An arginine on a surface loop is the most distinctive residue of this site on a bacterial glutaredoxin domain-containing protein. Its charged tip can pair with an acid, and its long stem lies near a patch of aliphatic side chains.

Target: MPKSASDNTIESAEGAAIRIYGKDGCPHTKRAREALPGAVFLDVLSDPLLLDEMLRHSGGVRRIPVIVRGDAVEIGYKRGA

Starting minibinder, 64 residues: SGRFSPEDREYLQYILFPEEVDPEDMPEEEKEKVRKVAEKYLKEYPKWFDKEDRKFLKKYFGVD

This is the structural model for those sequences.
Amino acid sequence: MPKSASDNTIESAEGAAIRIYGKDGCPHTKRAREALPGAVFLDVLSDPLLLDEMLRHSGGVRRIPVIVRGDAVEIGYKRGA
Amino acid sequence: SGRFSPEDREYLQYILFPEEVDPEDMPEEEKEKVRKVAEKYLKEYPKWFDKEDRKFLKKYFGVD
Repeated sequence: MPKSASDNTIESAEGAAIRIYGKDGCPHTKRAREALPGAVFLDVLSDPLLLDEMLRHSGGVRRIPVIVRGDAVEIGYKRGA
Repeated sequence: SGRFSPEDREYLQYILFPEEVDPEDMPEEEKEKVRKVAEKYLKEYPKWFDKEDRKFLKKYFGVD
């Protein structure tokens, strides 16, 4: 069986912390943190500045989690299955 | 650290993340608590709430 090609475009995120904006009790936030254990968790219900930061990244969309790595922003998290 | 009051945090999810909650089963006394918190944050952070957010808050919690 030939090997599957893999995407190696994560170089743009090198040197930048991965940040997960979310809340406790959100299953999607929990899954994102489990998938990215080195990421910094930012609880958007603890501090209005953190919610405002999340909204600046998401363009005003209040969906969690918002995952930021360098300039890349992912809104929401789903298991890849 | 945190600047939301601890009491407000319990109700903020209904205001900020409506897709994470189901307010239809909420007792009316609890809906009144959510309404009061919503009025506070609509005044303090009006830019967080667009027309659709305000329609939702009016429909489920009686917020102007």

Structures and outcomes alike came from a computer's predictions of the interface, and none was measured. Every swap was made in the binder, on the best design so far, called the parent.

## Step 1: Phe17 and Glu20

Phe17 went to His and Glu20 to Arg. Both sat in a loop, Phe17 against target Val44, Leu45, Arg62 and Ile64, and Glu20 beside target Lys23. The pair likely lost heavily to the parent on binding. No reliable complex emerged; plausibly, histidine was too polar for the patch, or arginine repelled the lysine.

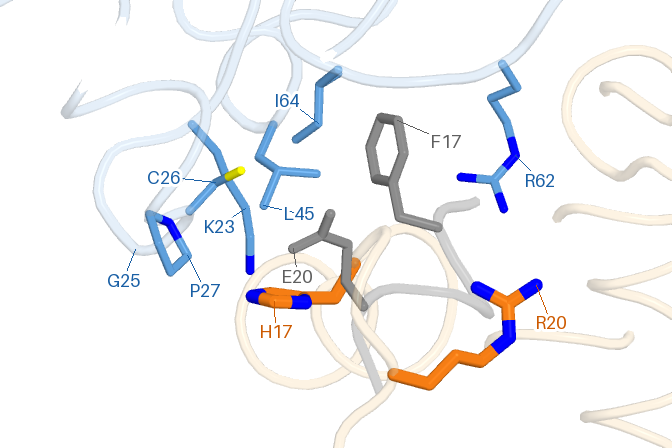
Phe17 to His and Glu20 to Arg near target Lys23, Leu45, Arg62 and Ile64, with old side chains gray, new ones orange and target residues blue. In every panel, a dashed line is a polar contact in that particular model; the text goes by what most predictions agree on, which may be fewer bonds.

## Step 2: Leu12, Leu16, Lys47 and Trp48

The swaps were Leu12 to Val, Leu16 to Ala, Lys47 to Glu and Trp48 to His. Leu12 had grazed target Leu45, and Lys47 had no regular partner. Leu16, in the first helix, and Trp48, in a loop, both touched target Leu51 and hydrogen-bonded to Arg62 through their backbones. Trp48 also covered target Pro48 and hydrogen-bonded to Asp52. Predicted binding was weaker, and the pose uncertain. The smaller side chains may have left Leu51 uncovered.

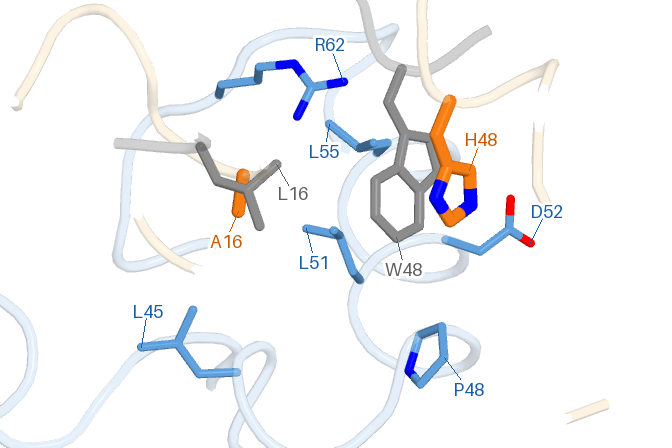
Trp48 to His and Leu16 to Ala near target Pro48, Leu51, Asp52 and Arg62.

## Step 3: Ser1, Phe17, Tyr45 and Trp48

Ser1, free of the target, went to Asp, alongside Phe17 to Ile, Tyr45 to Phe and Trp48 to Tyr. The loop residue Tyr45 had shared target Pro48 with Trp48. Grafting these onto the parent loosened its modelled grip. The placement was unreliable, but the loss suggested that hydrophobicity could not replace shape.

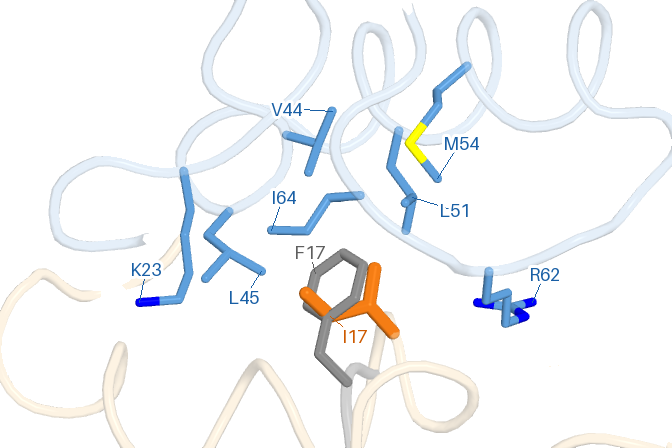
Phe17 to Ile among target Val44, Leu45, Arg62 and Ile64.

## Step 4: Arg3

Arg3, in the N-terminal loop, went to Lys. It had only brushed target Ser46 and Pro48. Carrying this swap, the binder roughly matched the parent's predicted interaction. Lysine kept the charge and the glancing contacts, which probably explained the tie. The starting design remained the parent.

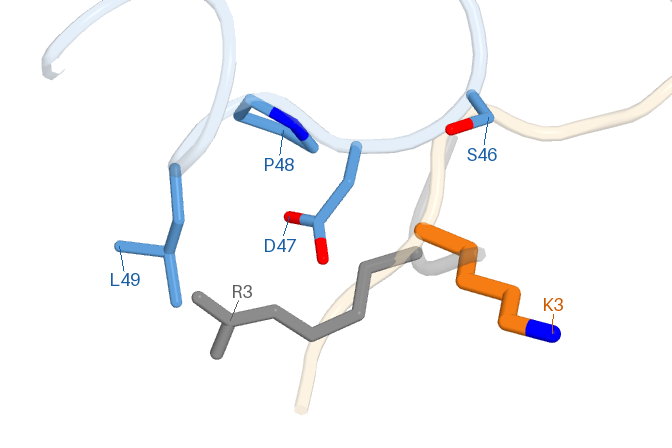
Arg3 to Lys beside target Ser46, Asp47 and Pro48.

## Step 5: Arg3, Phe4, Glu20 and Asp25

Next came Arg3 to Leu, Phe4 to Ile, Glu20 to Tyr and Asp25 to Gly. Phe4 had lain along the target's Leu45 to Pro48 stretch, with Arg3 at its edge. Glu20 had touched target Lys23, while Asp25 had no partner. This binder was predicted to bind more strongly and became the parent.

Leu3 settled against target Asp47. Ile4 kept the old packing and added a backbone-to-backbone hydrogen bond with target Ser46, perhaps because its branched side chain favored an extended chain. Tyr20 stayed on Lys23, and Gly25 remained free. Binder Leu12 closed onto target Leu45, while binder Arg9 lost its salt bridge to target Asp43. No single swap could take the credit.

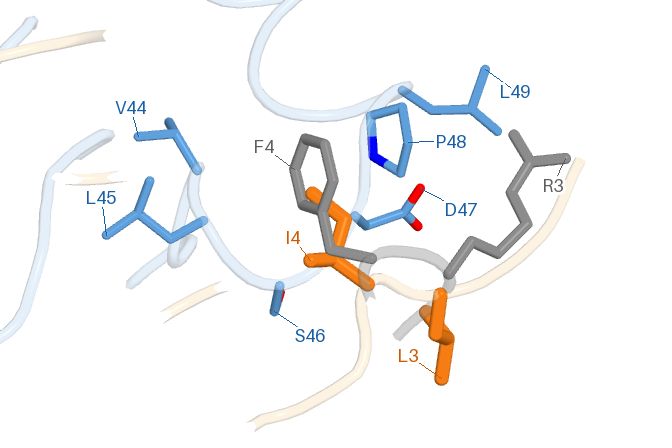
Phe4 to Ile and Arg3 to Leu along target Leu45, Ser46, Asp47 and Pro48.

## Step 6: Leu3, Phe17, Tyr45 and Trp48

Leu3 went back to Arg, with Phe17 to Ala, Tyr45 to Pro and Trp48 to Arg. These positions had covered target Asp47, the aliphatic patch and Pro48. The computed comparison came out far worse, with no dependable pose. Stripping out so much aromatic surface was the likely cause.

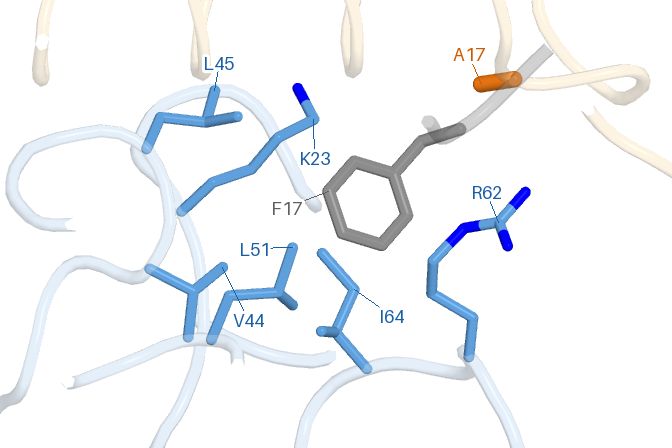
Phe17 to Ala, overlaid on the parent's pose, near target Val44, Leu45, Arg62 and Ile64.

## Step 7: Ile4, Arg9, Lys31 and Trp48

The swaps were Ile4 to Asn, Arg9 to Ala, Lys31 to Leu and Trp48 to Tyr. Ile4 and the first helix's Arg9 had flanked target Leu45 and Ser46, Trp48 had reached target Asp52, and Lys31 had no steady contact. The variant likely lost by a wide margin. It could not be placed confidently, perhaps because packing suffered at separate points.

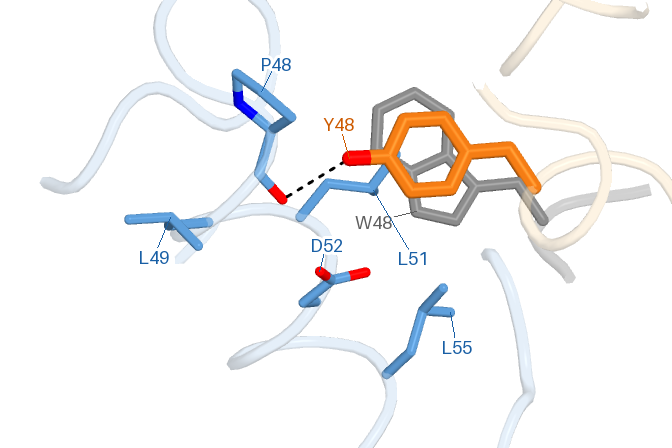
Trp48 to Tyr near target Pro48, Leu51 and Asp52.

## Step 8: Leu3, Ile15, Tyr45 and Asp53

Leu3 and Tyr45, neighbors of target Asp47 and Pro48 respectively, both went to Met, with Ile15 to Glu and Asp53 to Tyr. Ile15 had skimmed target Arg62, with which Asp53, in the third helix, formed a salt bridge. Expected binding was far weaker, and the geometry unresolved. Tyrosine could not supply that charge, making it one suspect.

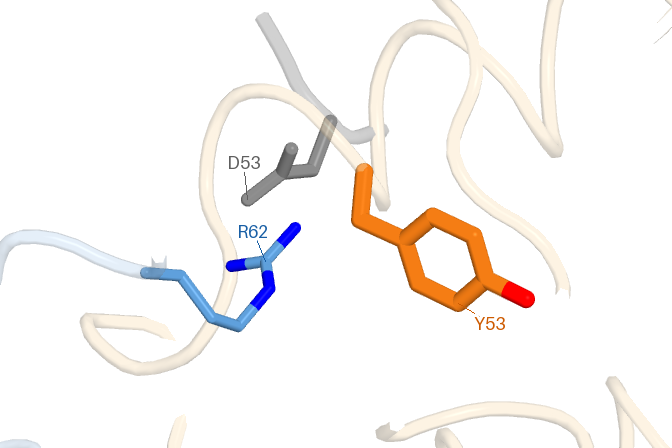
Asp53 to Tyr, overlaid on the parent's pose, beside target Arg62.

## Step 9: Phe17

Phe17 alone went to Ser. In this parent its ring touched target Lys23, Val44, Leu45, Arg62 and Ile64. The swap greatly loosened the predicted grip, leaving no credible pose. Here the loss belonged to one position: small, polar serine presumably left the patch unfilled.

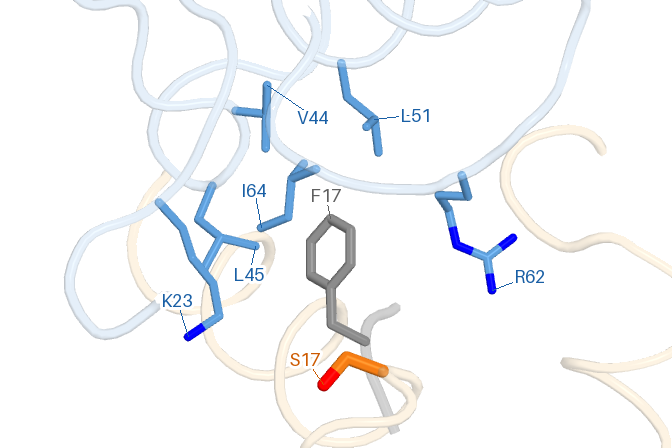
Phe17 to Ser, overlaid on the parent's pose, among target Lys23, Val44, Leu45, Arg62 and Ile64.

## Step 10: Ser1, Ile4, Leu16 and Phe17

The unengaged Ser1 went to Tyr, with Ile4 to Val, Leu16 to Ile and Phe17 to Leu. Ile4 had lined target Leu45 to Pro48, Leu16 had met target Leu51 and Arg62, and Phe17 had filled the patch. Carrying these, the binder formed a far weaker modelled interaction, with an uncertain pose. Leucine may have been a poor substitute for a flat ring.

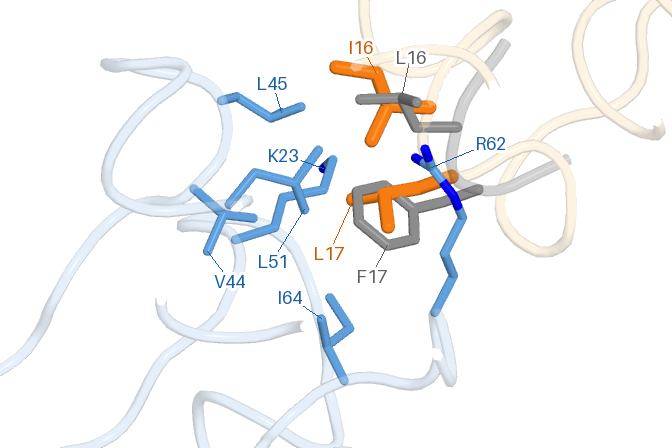
Phe17 to Leu and Leu16 to Ile near target Leu45, Leu51, Arg62 and Ile64.

## Step 11: Leu3, Ile4, Leu16 and Tyr45

The swaps were Leu3 to Phe, Ile4 to Ala, Leu16 to Ala and Tyr45 to His. The old residues had touched target Leu45 to Pro48, Leu51 and Arg62. This binder was predicted to bind far more weakly, and its position was unclear. The alanines probably removed useful packing.

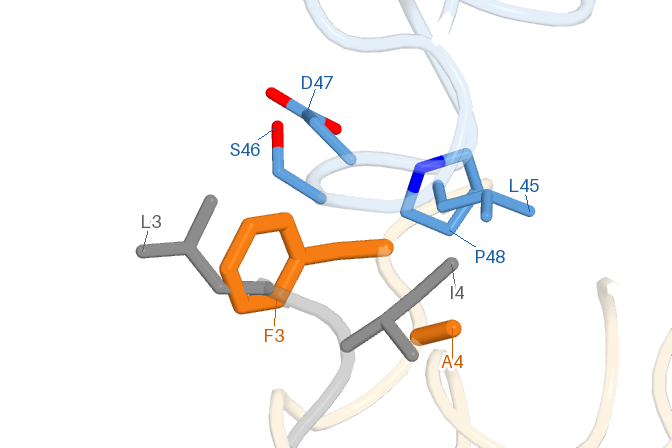
Ile4 to Ala and Leu3 to Phe, overlaid on the parent's pose, along target Leu45 to Pro48.

## Step 12: Arg9, Leu12, Leu16 and Tyr45

Arg9 went to Lys, Leu12 to Met, and both Leu16 and Tyr45 to Ile. The first two had rested on target Leu45, the others on target Leu51 and Pro48 respectively. The prediction was far worse than the parent's, without a trustworthy complex. Isoleucine branches close to the backbone and may have fitted the helix poorly at position 16.

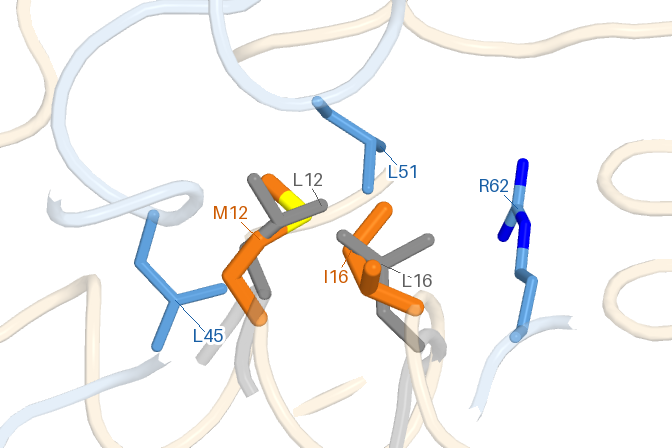
Leu16 to Ile and Leu12 to Met near target Leu45, Leu51 and Arg62.

## Step 13: Leu16 and Tyr20

Leu16, between target Leu51 and Arg62, went to Trp, and Tyr20, against target Lys23, went to Gln. The pair likely lost badly on binding. No convincing arrangement emerged, so crowding at position 16 and loss of the ring at 20 both remained possible causes.

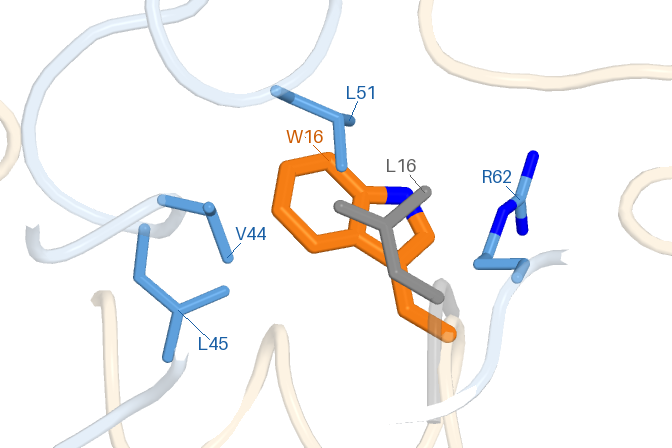
Leu16 to Trp near target Leu45, Leu51 and Arg62.

## Step 14: Val34

Val34, in the second helix and away from the target, went to Ala. Predicted binding was stronger, and this became the parent. Ala34 made no contact either, but binder Tyr20 moved from target Lys23 to Cys26 and Ile64, and binder Leu12 eased off target Leu45. The effect was presumably indirect, through the binder's own packing.

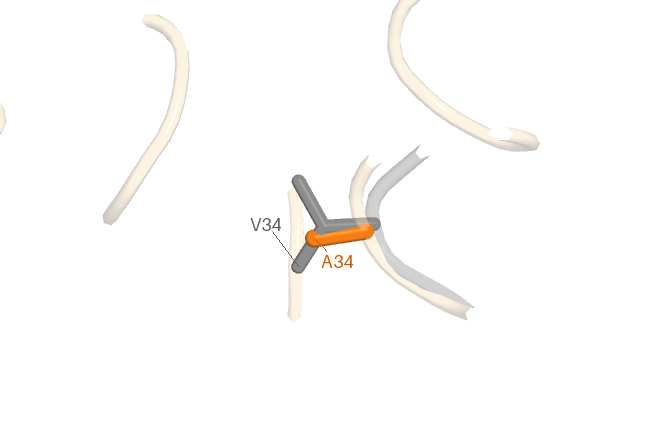
Val34 to Ala, with no target residue near enough to draw.

## Step 15: Ile4 and Arg9

Ile4 went to Met and Arg9 to His. Both had touched target Leu45 and Ser46, with Ile4 hydrogen-bonded to the Ser46 backbone. Grafting the pair onto the parent loosened its computed grip. Met4 extended to target Val44 but lost the hydrogen bond, His9 kept only Leu45, and binder Leu3 slid from target Asp47 to Pro48. The wider reach apparently did not compensate for the weaker hold on Ser46.

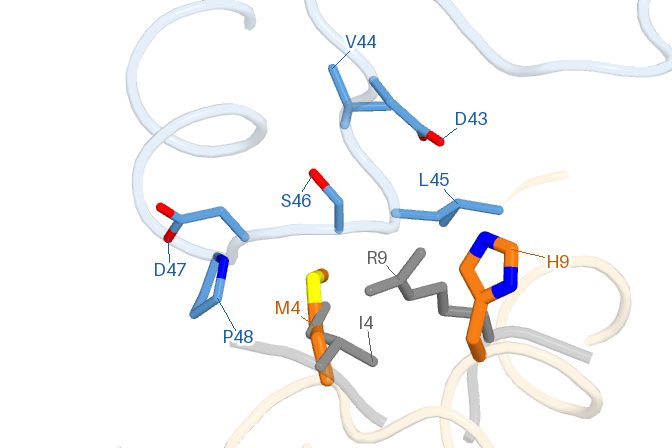
Ile4 to Met and Arg9 to His along target Asp43 to Pro48.

## Step 16: Glu10 and Tyr45

Glu10, in the first helix without a target partner, went to Ile, and Tyr45, on target Pro48, went to His. Carrying both, the binder formed a far stronger predicted interaction and became the parent. His45 still lay on Pro48, Ile10 stayed clear of the target, and binder Tyr20 regained target Lys23. These contacts did not explain so large a gain, and neither swap was tested alone. Histidine here had also appeared in step 11, suggesting that the other swaps drove that loss.

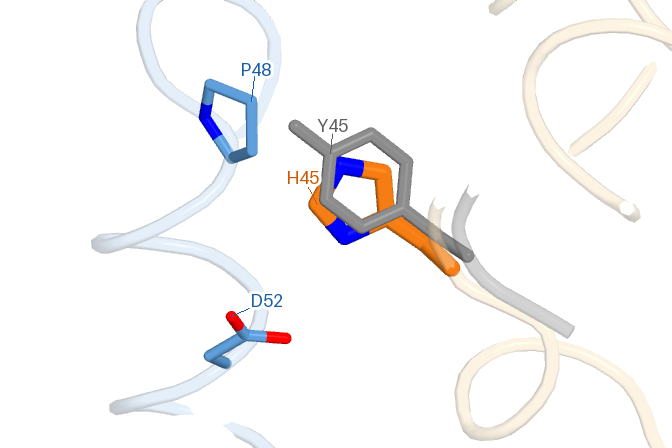
Tyr45 to His near target Pro48 and Asp52.

## The design and its site

The best design combined steps 5, 14 and 16. It had a confidently modelled interface and was predicted to bind far better than the start.

Final sequence: SGLISPEDRIYLQYILFPEYVDPEGMPEEEKEKARKVAEKYLKEHPKWFDKEDRKFLKKYFGVD

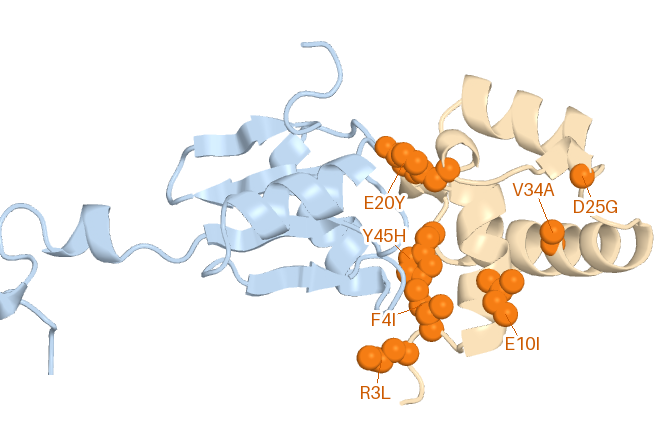
The final complex, with the target pale blue, the binder pale orange and side chains that differ from the start as orange spheres.

The predictions favored binder Phe17 on the target's Val44, Leu45 and Ile64 patch, and Ile4 bonded to the target's Ser46 backbone, flanked by Leu3 and Arg9. Around target Arg62 they favored backbone hydrogen bonds from Leu16 and Trp48 and an acid at position 53, although these were never changed alone. Target Pro48 suited rings, supplied by binder Trp48 and His45. At the rim, binder Tyr20 covered target Lys23, Cys26, Pro27 and Ile64, while binder Glu19 paired with target Arg79.

The clearest thing to avoid was a small polar residue at binder position 17. Every variant replacing Phe17, Leu16 or Trp48 was predicted to bind more weakly, even with similar side chains. The predictions favored keeping that core while varying the rim and residues away from the target.